Q: My target is the ribonuclease VapC from Actinomycetes: MRLYVDSSALIKRVIVEEESAELVDFLDVHYQQGDLLASSSLALVEVSRAVLARVKSPAGAGDLIDGAMSGVDERPMTAEVVSVARRIEPLILRSLDALHLATAVLIDADLVVTYDDRLADACRRNSLAVESPGRN

My starting design is a 77-residue minibinder: MSYTLRLYDEDGNLLREFRNLAHAEVALNLAEQFLVKRDEVLLVEIYDDEGNKVAVFTKDKETGEIEKEVDVEVEEI

The predicted pose of the binder on its target:
Amino acid sequence: MRLYVDSSALIKRVIVEEESAELVDFLDVHYQQGDLLASSSLALVEVSRAVLARVKSPAGAGDLIDGAMSGVDERPMTAEVVSVARRIEPLILRSLDALHLATAVLIDADLVVTYDDRLADACRRNSLAVESPGRN
Amino acid sequence: MSYTLRLYDEDGNLLREFRNLAHAEVALNLAEQFLVKRDEVLLVEIYDDEGNKVAVFTKDKETGEIEKEVDVEVEEI
Repeated sequence: MRLYVDSSALIKRVIVEEESAELVDFLDVHYQQGDLLASSSLALVEVSRAVLARVKSPAGAGDLIDGAMSGVDERPMTAEVVSVARRIEPLILRSLDALHLATAVLIDADLVVTYDDRLADACRRNSLAVESPGRN
Repeated sequence: MSYTLRLYDEDGNLLREFRNLAHAEVALNLAEQFLVKRDEVLLVEIYDDEGNKVAVFTKDKETGEIEKEVDVEVEEI
């Protein structure tokens, strides 16, 4: 399987929140089965900014960012991704969410892992399965 | 430096192992979360990348109380 994991999920790997144990376990099961974890350079930007906003000191932030992206194929923001994102429905979707969705579509993801309700809804409307481990 | 988390049941069976955790505080917080959320997990061991056991968390099956023994200097994130 190919899983697209967005920044809302990736950050929980290194900033422990309510869902973190279930997320870490879920991703590890898929990784051990040989499933491919992917994200995007956009997710790296979002993770980096979220980590830097949360830490008391920038020392060690790099290790946390690397940990969040560990085992994840980071896909580039190509002209094709931008082209798809410009028109992908629903059109009310925020621009950053449209870029995540476009990347997930273009890599032919079997599953999107996210805790962002807007992205999750948009994925379902585009026939992409969604998981939010540890959330009801 | 990376950390390894090992989860055990009451009989000492290894239930799960998570490697390459990015920071000691991450490993410690996950260890507690697994103990709180999973009834079958009664013991968690944390190892550094040299194989040293740097923390042991135990849970009393009857009370749910968690006891923590930490042998690593943990800097706040």

How does it sit?

A: Every structure and effect here comes from computer prediction, not measurement. The binder's first helix lays V26, N29, L30, Q33 and F34 along the target between V14 and V24. Binder K37 and R38 pair with the target's acidic E18, E22 and D25. From the binder's second strand, R16 and F18 reach target D25 and D28. Its loop residues A22, E76 and I77 meet target V55, K56 and L64. This design is our baseline until a candidate beats it.

Q: Tell me if the binder mutation Q33L compromises binding.

A: Yes, predicted binding is badly compromised. From the helix, Q33 hydrogen-bonds to the target backbone at E17, S20 and A21. Leucine rests against target S20 and A21, but its side chain cannot make those bonds, which probably explains the loss. Binder K37 also loses its salt bridge to target E18.

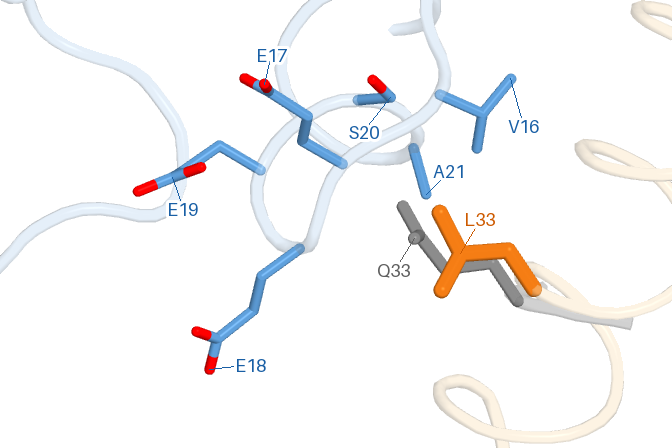
Q33L beside target E17, S20 and A21, with the old side chain gray, the new one orange and target residues blue. The close-ups each come from a single predicted structure, whose polar contacts are dashed; the description keeps to bonds found in a majority of the models.

Q: What is the expected affinity change for R16H?

A: A large decrease. On the strand, R16 forms salt bridges with target D25 and D28. Histidine is shorter and mostly uncharged, so it likely cannot replace them. This candidate has no reliable placement, leaving its contacts unknown.

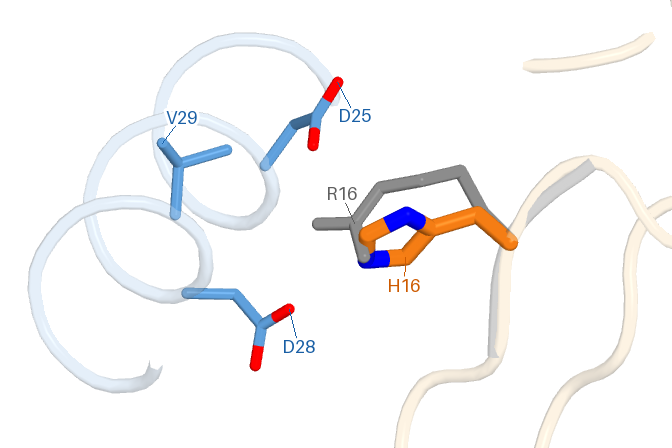
R16H laid onto the baseline's pose, near target D25, D28 and V29.

Q: Label F18N as gain, loss or neutral for binding.

A: A large predicted loss. The strand's F18 ring lies across target V24, D25 and D28, whereas the small, polar asparagine only grazes the two aspartates. Binder R16 also loses its bridge to target D28, suggesting that the ring both covers this surface and supports its neighbor.

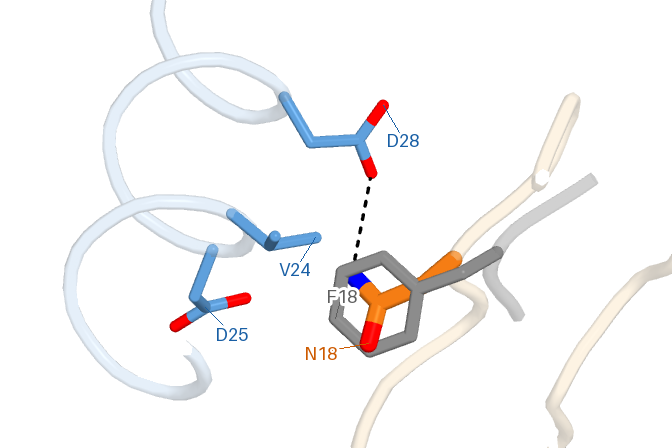
F18N with target V24, D25 and D28.

Q: Can I order V26A without worrying about losing binding?

A: No, binding is expected to drop sharply. Both side chains contact target V14 from the helix, but alanine probably fills that hydrophobic spot less fully. Other contacts shift too, with binder A22 moving from target L64 to G67.

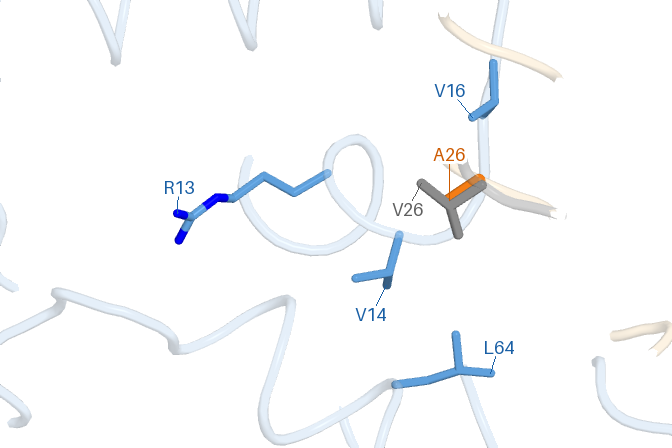
V26A among target R13, V14, V16 and L64.

Q: Should I prioritize K37R when choosing which binders to make?

A: No, predicted binding falls steeply. On the helix, K37 lies against target E18, pairing with its charge and hydrogen-bonding to its backbone. Arginine keeps the charge, yet the candidate finds no dependable pose. Its broader tip may fit poorly, but no contacts confirm that.

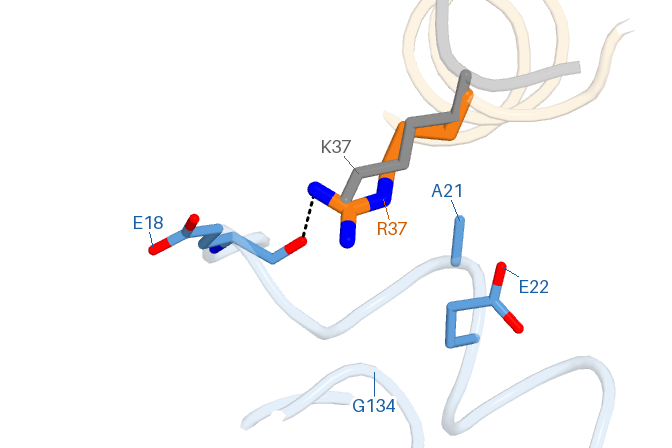
K37R near target E18, A21 and E22.

Q: Is binding impaired by R16K together with Q33S?

A: Yes, it is predicted to be impaired. Lysine keeps both salt bridges to target D25 and D28, while the short serine loses glutamine's backbone hydrogen bonds and just brushes target A21. That points toward Q33S, although the paired mutations cannot be judged separately.

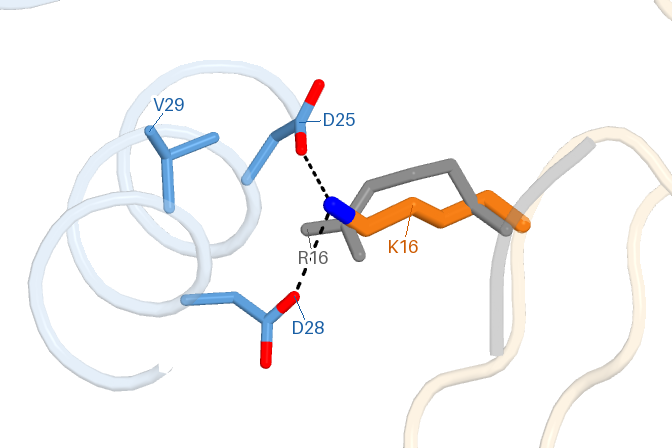
R16K with target D25, D28 and V29.

Q: Tell me if R38K compromises binding.

A: Yes, modelled binding weakens. From its loop, R38 bridges target E22 and D25, while lysine hardly reaches D25. Binder K37 picks up target E22, apparently without making up the difference. Arginine's longer, forked side chain seems better at spanning two acids.

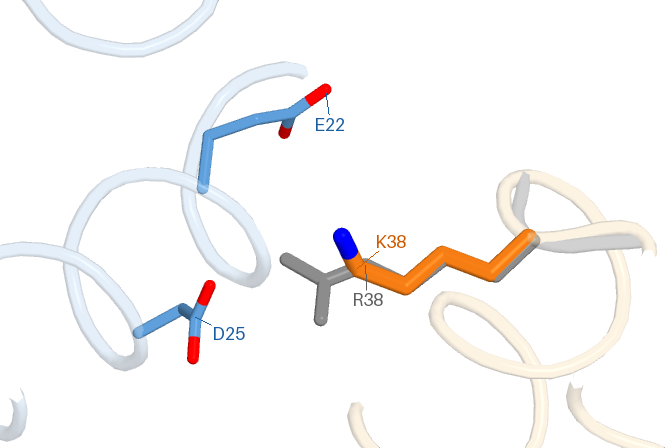
R38K with target E22 and D25.

Q: What affinity change is expected for E25L with D71F?

A: An increase, so both mutations enter the baseline. Binder position 25 is in the helix and 71 in a loop, and both trade an acid for a hydrophobic residue. Neither holds a target contact before or after, so contacts don't explain the gain. Removing negative charge may help against this acidic site, but neither mutation can be credited alone.

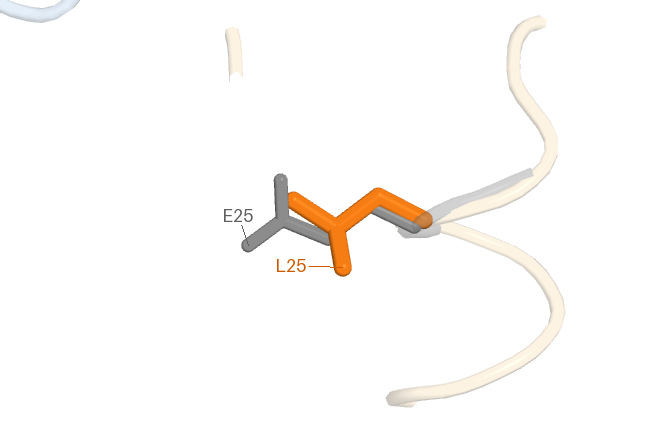
E25L, with no target residue close enough to draw.

Q: Is F18K a gain, a loss or neutral?

A: A large computed loss. Lysine swaps the ring's packing for salt bridges to target D25 and D28. Meanwhile binder R16 loses target D28, and binder L30 loses target V24. Even beside two acids, aromatic coverage appears to be worth more than another charge.

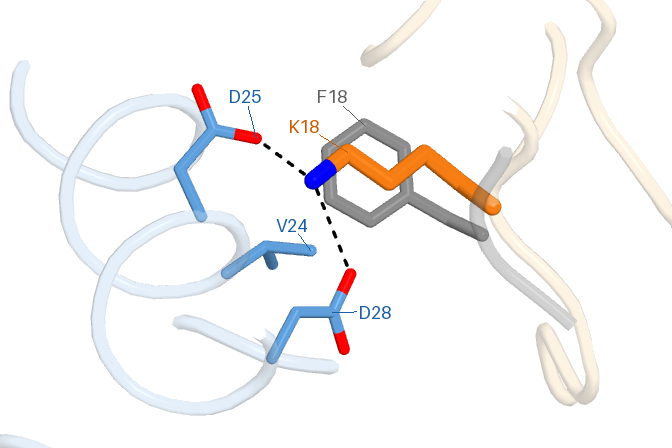
F18K with target V24, D25 and D28.

Q: Can I order F34I and expect to keep binding?

A: No, a severe drop is predicted. The helix's F34 rests on target A21, and with isoleucine the binder cannot be placed with confidence. A flat ring may cover that small alanine better than a branched chain does.

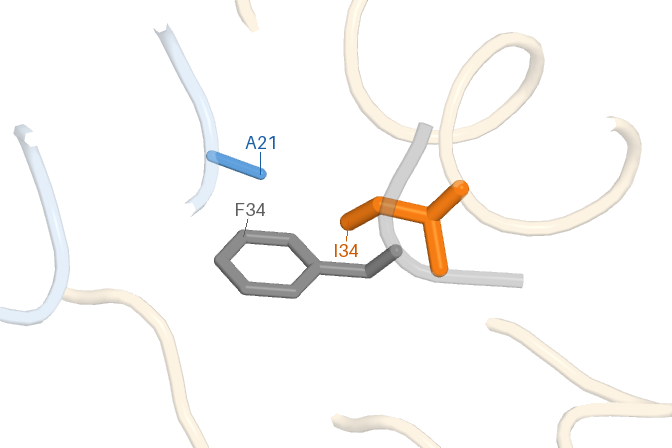
F34I beside target A21.

Q: Should V36K be a priority?

A: Yes, predicted binding rises, and V36K joins the baseline. Neither valine nor lysine at this helix position touches the target consistently. Extra positive charge could complement the acidic surface, but the contacts offer no explanation.

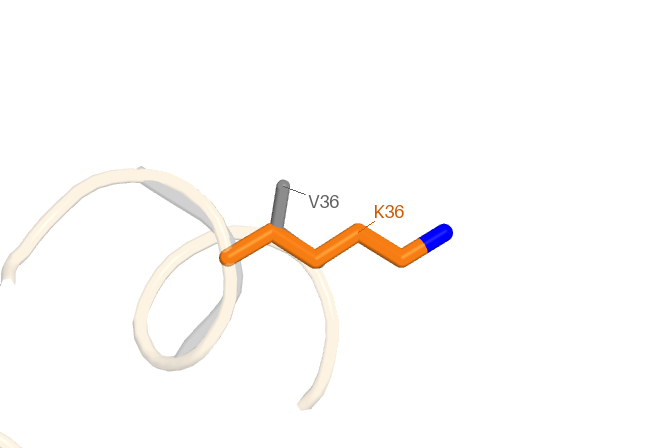
V36K, with no target residue near enough to show.

Q: Is binding impaired by A22P?

A: Not at all; it is predicted to be enhanced, and the baseline takes on A22P. Before the mutation, this loop alanine only skims target V14, D63 and G67. Proline settles against G67. Its ring plausibly fills the room left by glycine's lack of a side chain, and may also stiffen the loop.

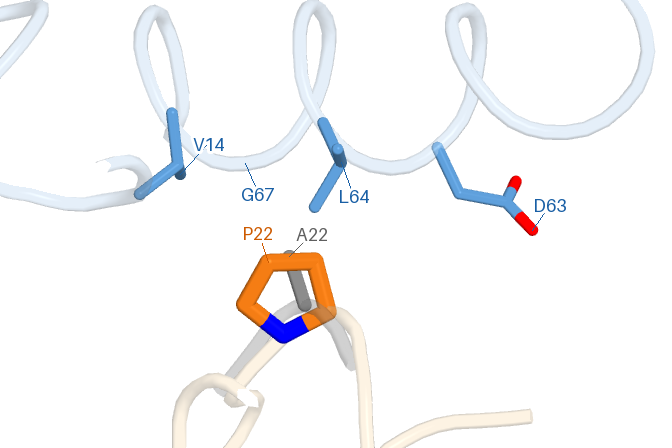
A22P among target V14, D63, L64 and G67.

Q: Tell me if E17D with F18Y compromises binding.

A: Yes, computed binding declines. Binder strand position 17 grazes target D28 with either acid. Tyrosine keeps the ring's packing and adds a hydrogen bond to target D25, but binder R38 loses its bridge to target E22. The hydroxyl might disturb that charged network, though E17D could also contribute.

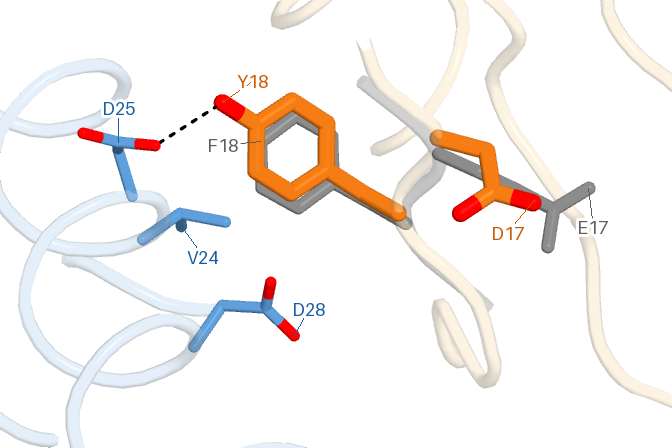
F18Y and E17D with target V24, D25 and D28.

Q: What is the expected affinity change for R16Y with V26W?

A: A large decrease. The mutations replace the arginine bridging target D25 and D28 and the valine resting on target V14, and no trustworthy pose emerges. Lost charge, crowding by tryptophan, or both could be responsible.

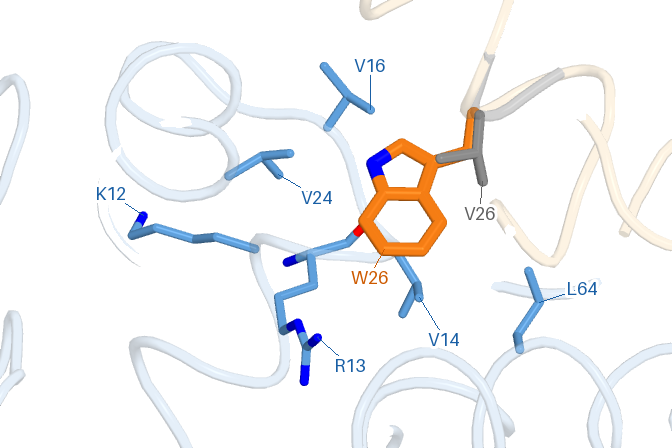
V26W laid onto the baseline's pose, near target R13, V14, V16 and L64.

Q: Label T4V with P22S as gain, loss or neutral.

A: A predicted loss. Binder position 4, on the first strand, has no lasting target contact either way. Serine exchanges proline's packing against target G67 for a hydrogen bond to the backbone of target D63. That may be a poor trade, but an effect of T4V cannot be excluded.

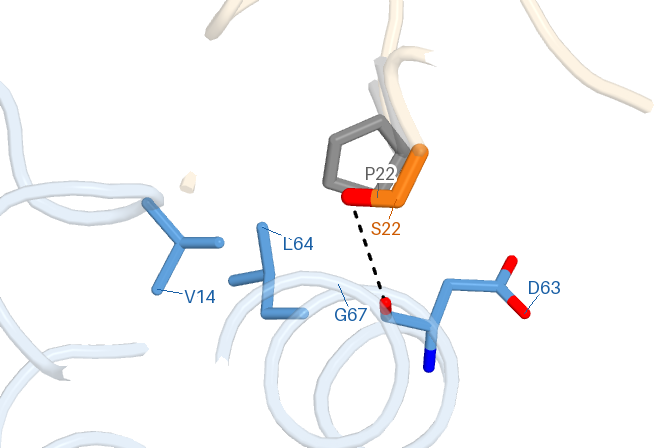
P22S among target V14, D63, L64 and G67.

Q: Can I order R16Y alone without worrying about binding?

A: No, binding is expected to drop. Neutral tyrosine gives up both salt bridges and only brushes target D25. The drop is smaller than when V26W accompanies it, suggesting that tryptophan does harm of its own in that pair.

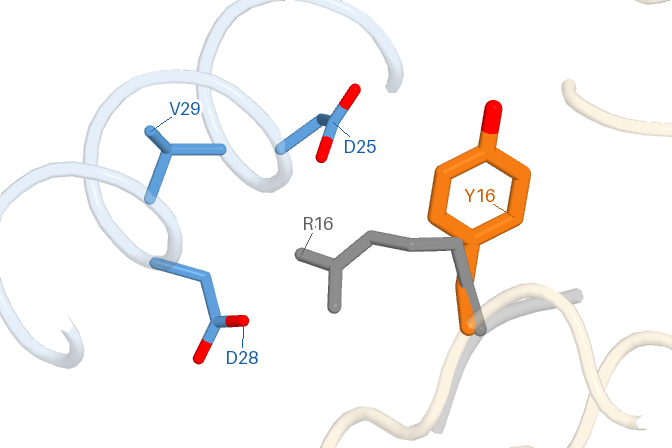
R16Y with target D25, D28 and V29.

Q: Should I prioritize R16F?

A: No, predicted binding falls sharply. Phenylalanine likewise loses both bridges and scarcely meets target D25, consistent with these aspartates preferring a positive partner. The contacts don't show why it fares worse than tyrosine.

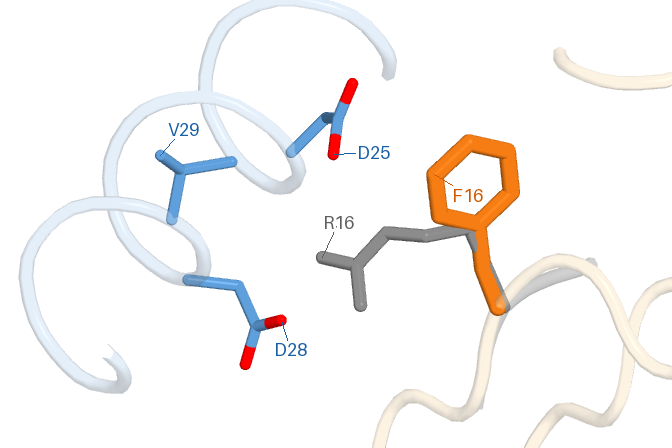
R16F with target D25, D28 and V29.

Q: Which design comes out best overall?

A: The one carrying A22P, E25L, V36K and D71F. It is predicted to bind far better than the start, with a confidently modelled interface.

Its sequence is: MSYTLRLYDEDGNLLREFRNLPHALVALNLAEQFLKKRDEVLLVEIYDDEGNKVAVFTKDKETGEIEKEVFVEVEEI

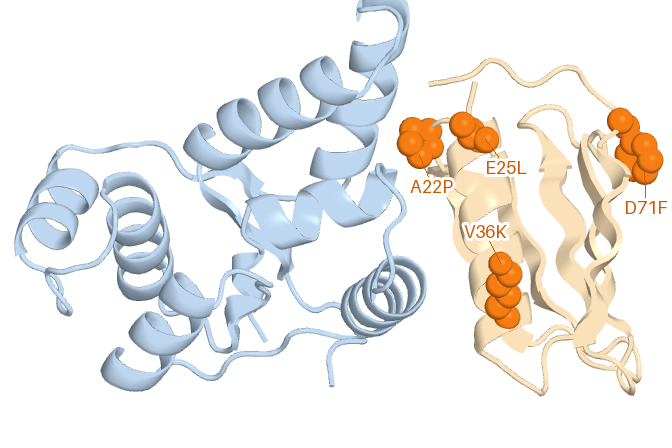
The final complex, with the target pale blue, the binder pale orange and the side chains of A22P, E25L, V36K and D71F as orange spheres.

Q: What does this target want from a binder?

A: The predictions favor positive side chains facing its acids: binder R16 at target D25 and D28, binder K37 at target E18, and binder R38 at target E22 and D25. Shape seems to matter too, since swapping lysine and arginine at binder position 37 or 38 is costly. They also favor glutamine at binder position 33 to hydrogen-bond with the target backbone.

For packing, they favor phenylalanine at binder positions 18 and 34, valine at 26 and proline at 22. Binder N29, L30, E76 and I77 also make contacts but are untested. Away from direct contact, V36K and the E25L and D71F pair are favored, possibly because they make the binder less negative.

In the binder, the predictions argue against neutral rings at 16, nonaromatic polar or charged residues at 18, alanine or a very bulky residue at 26, leucine at 33 and isoleucine at 34. They also caution against giving up snug packing just to gain a hydrogen bond or salt bridge.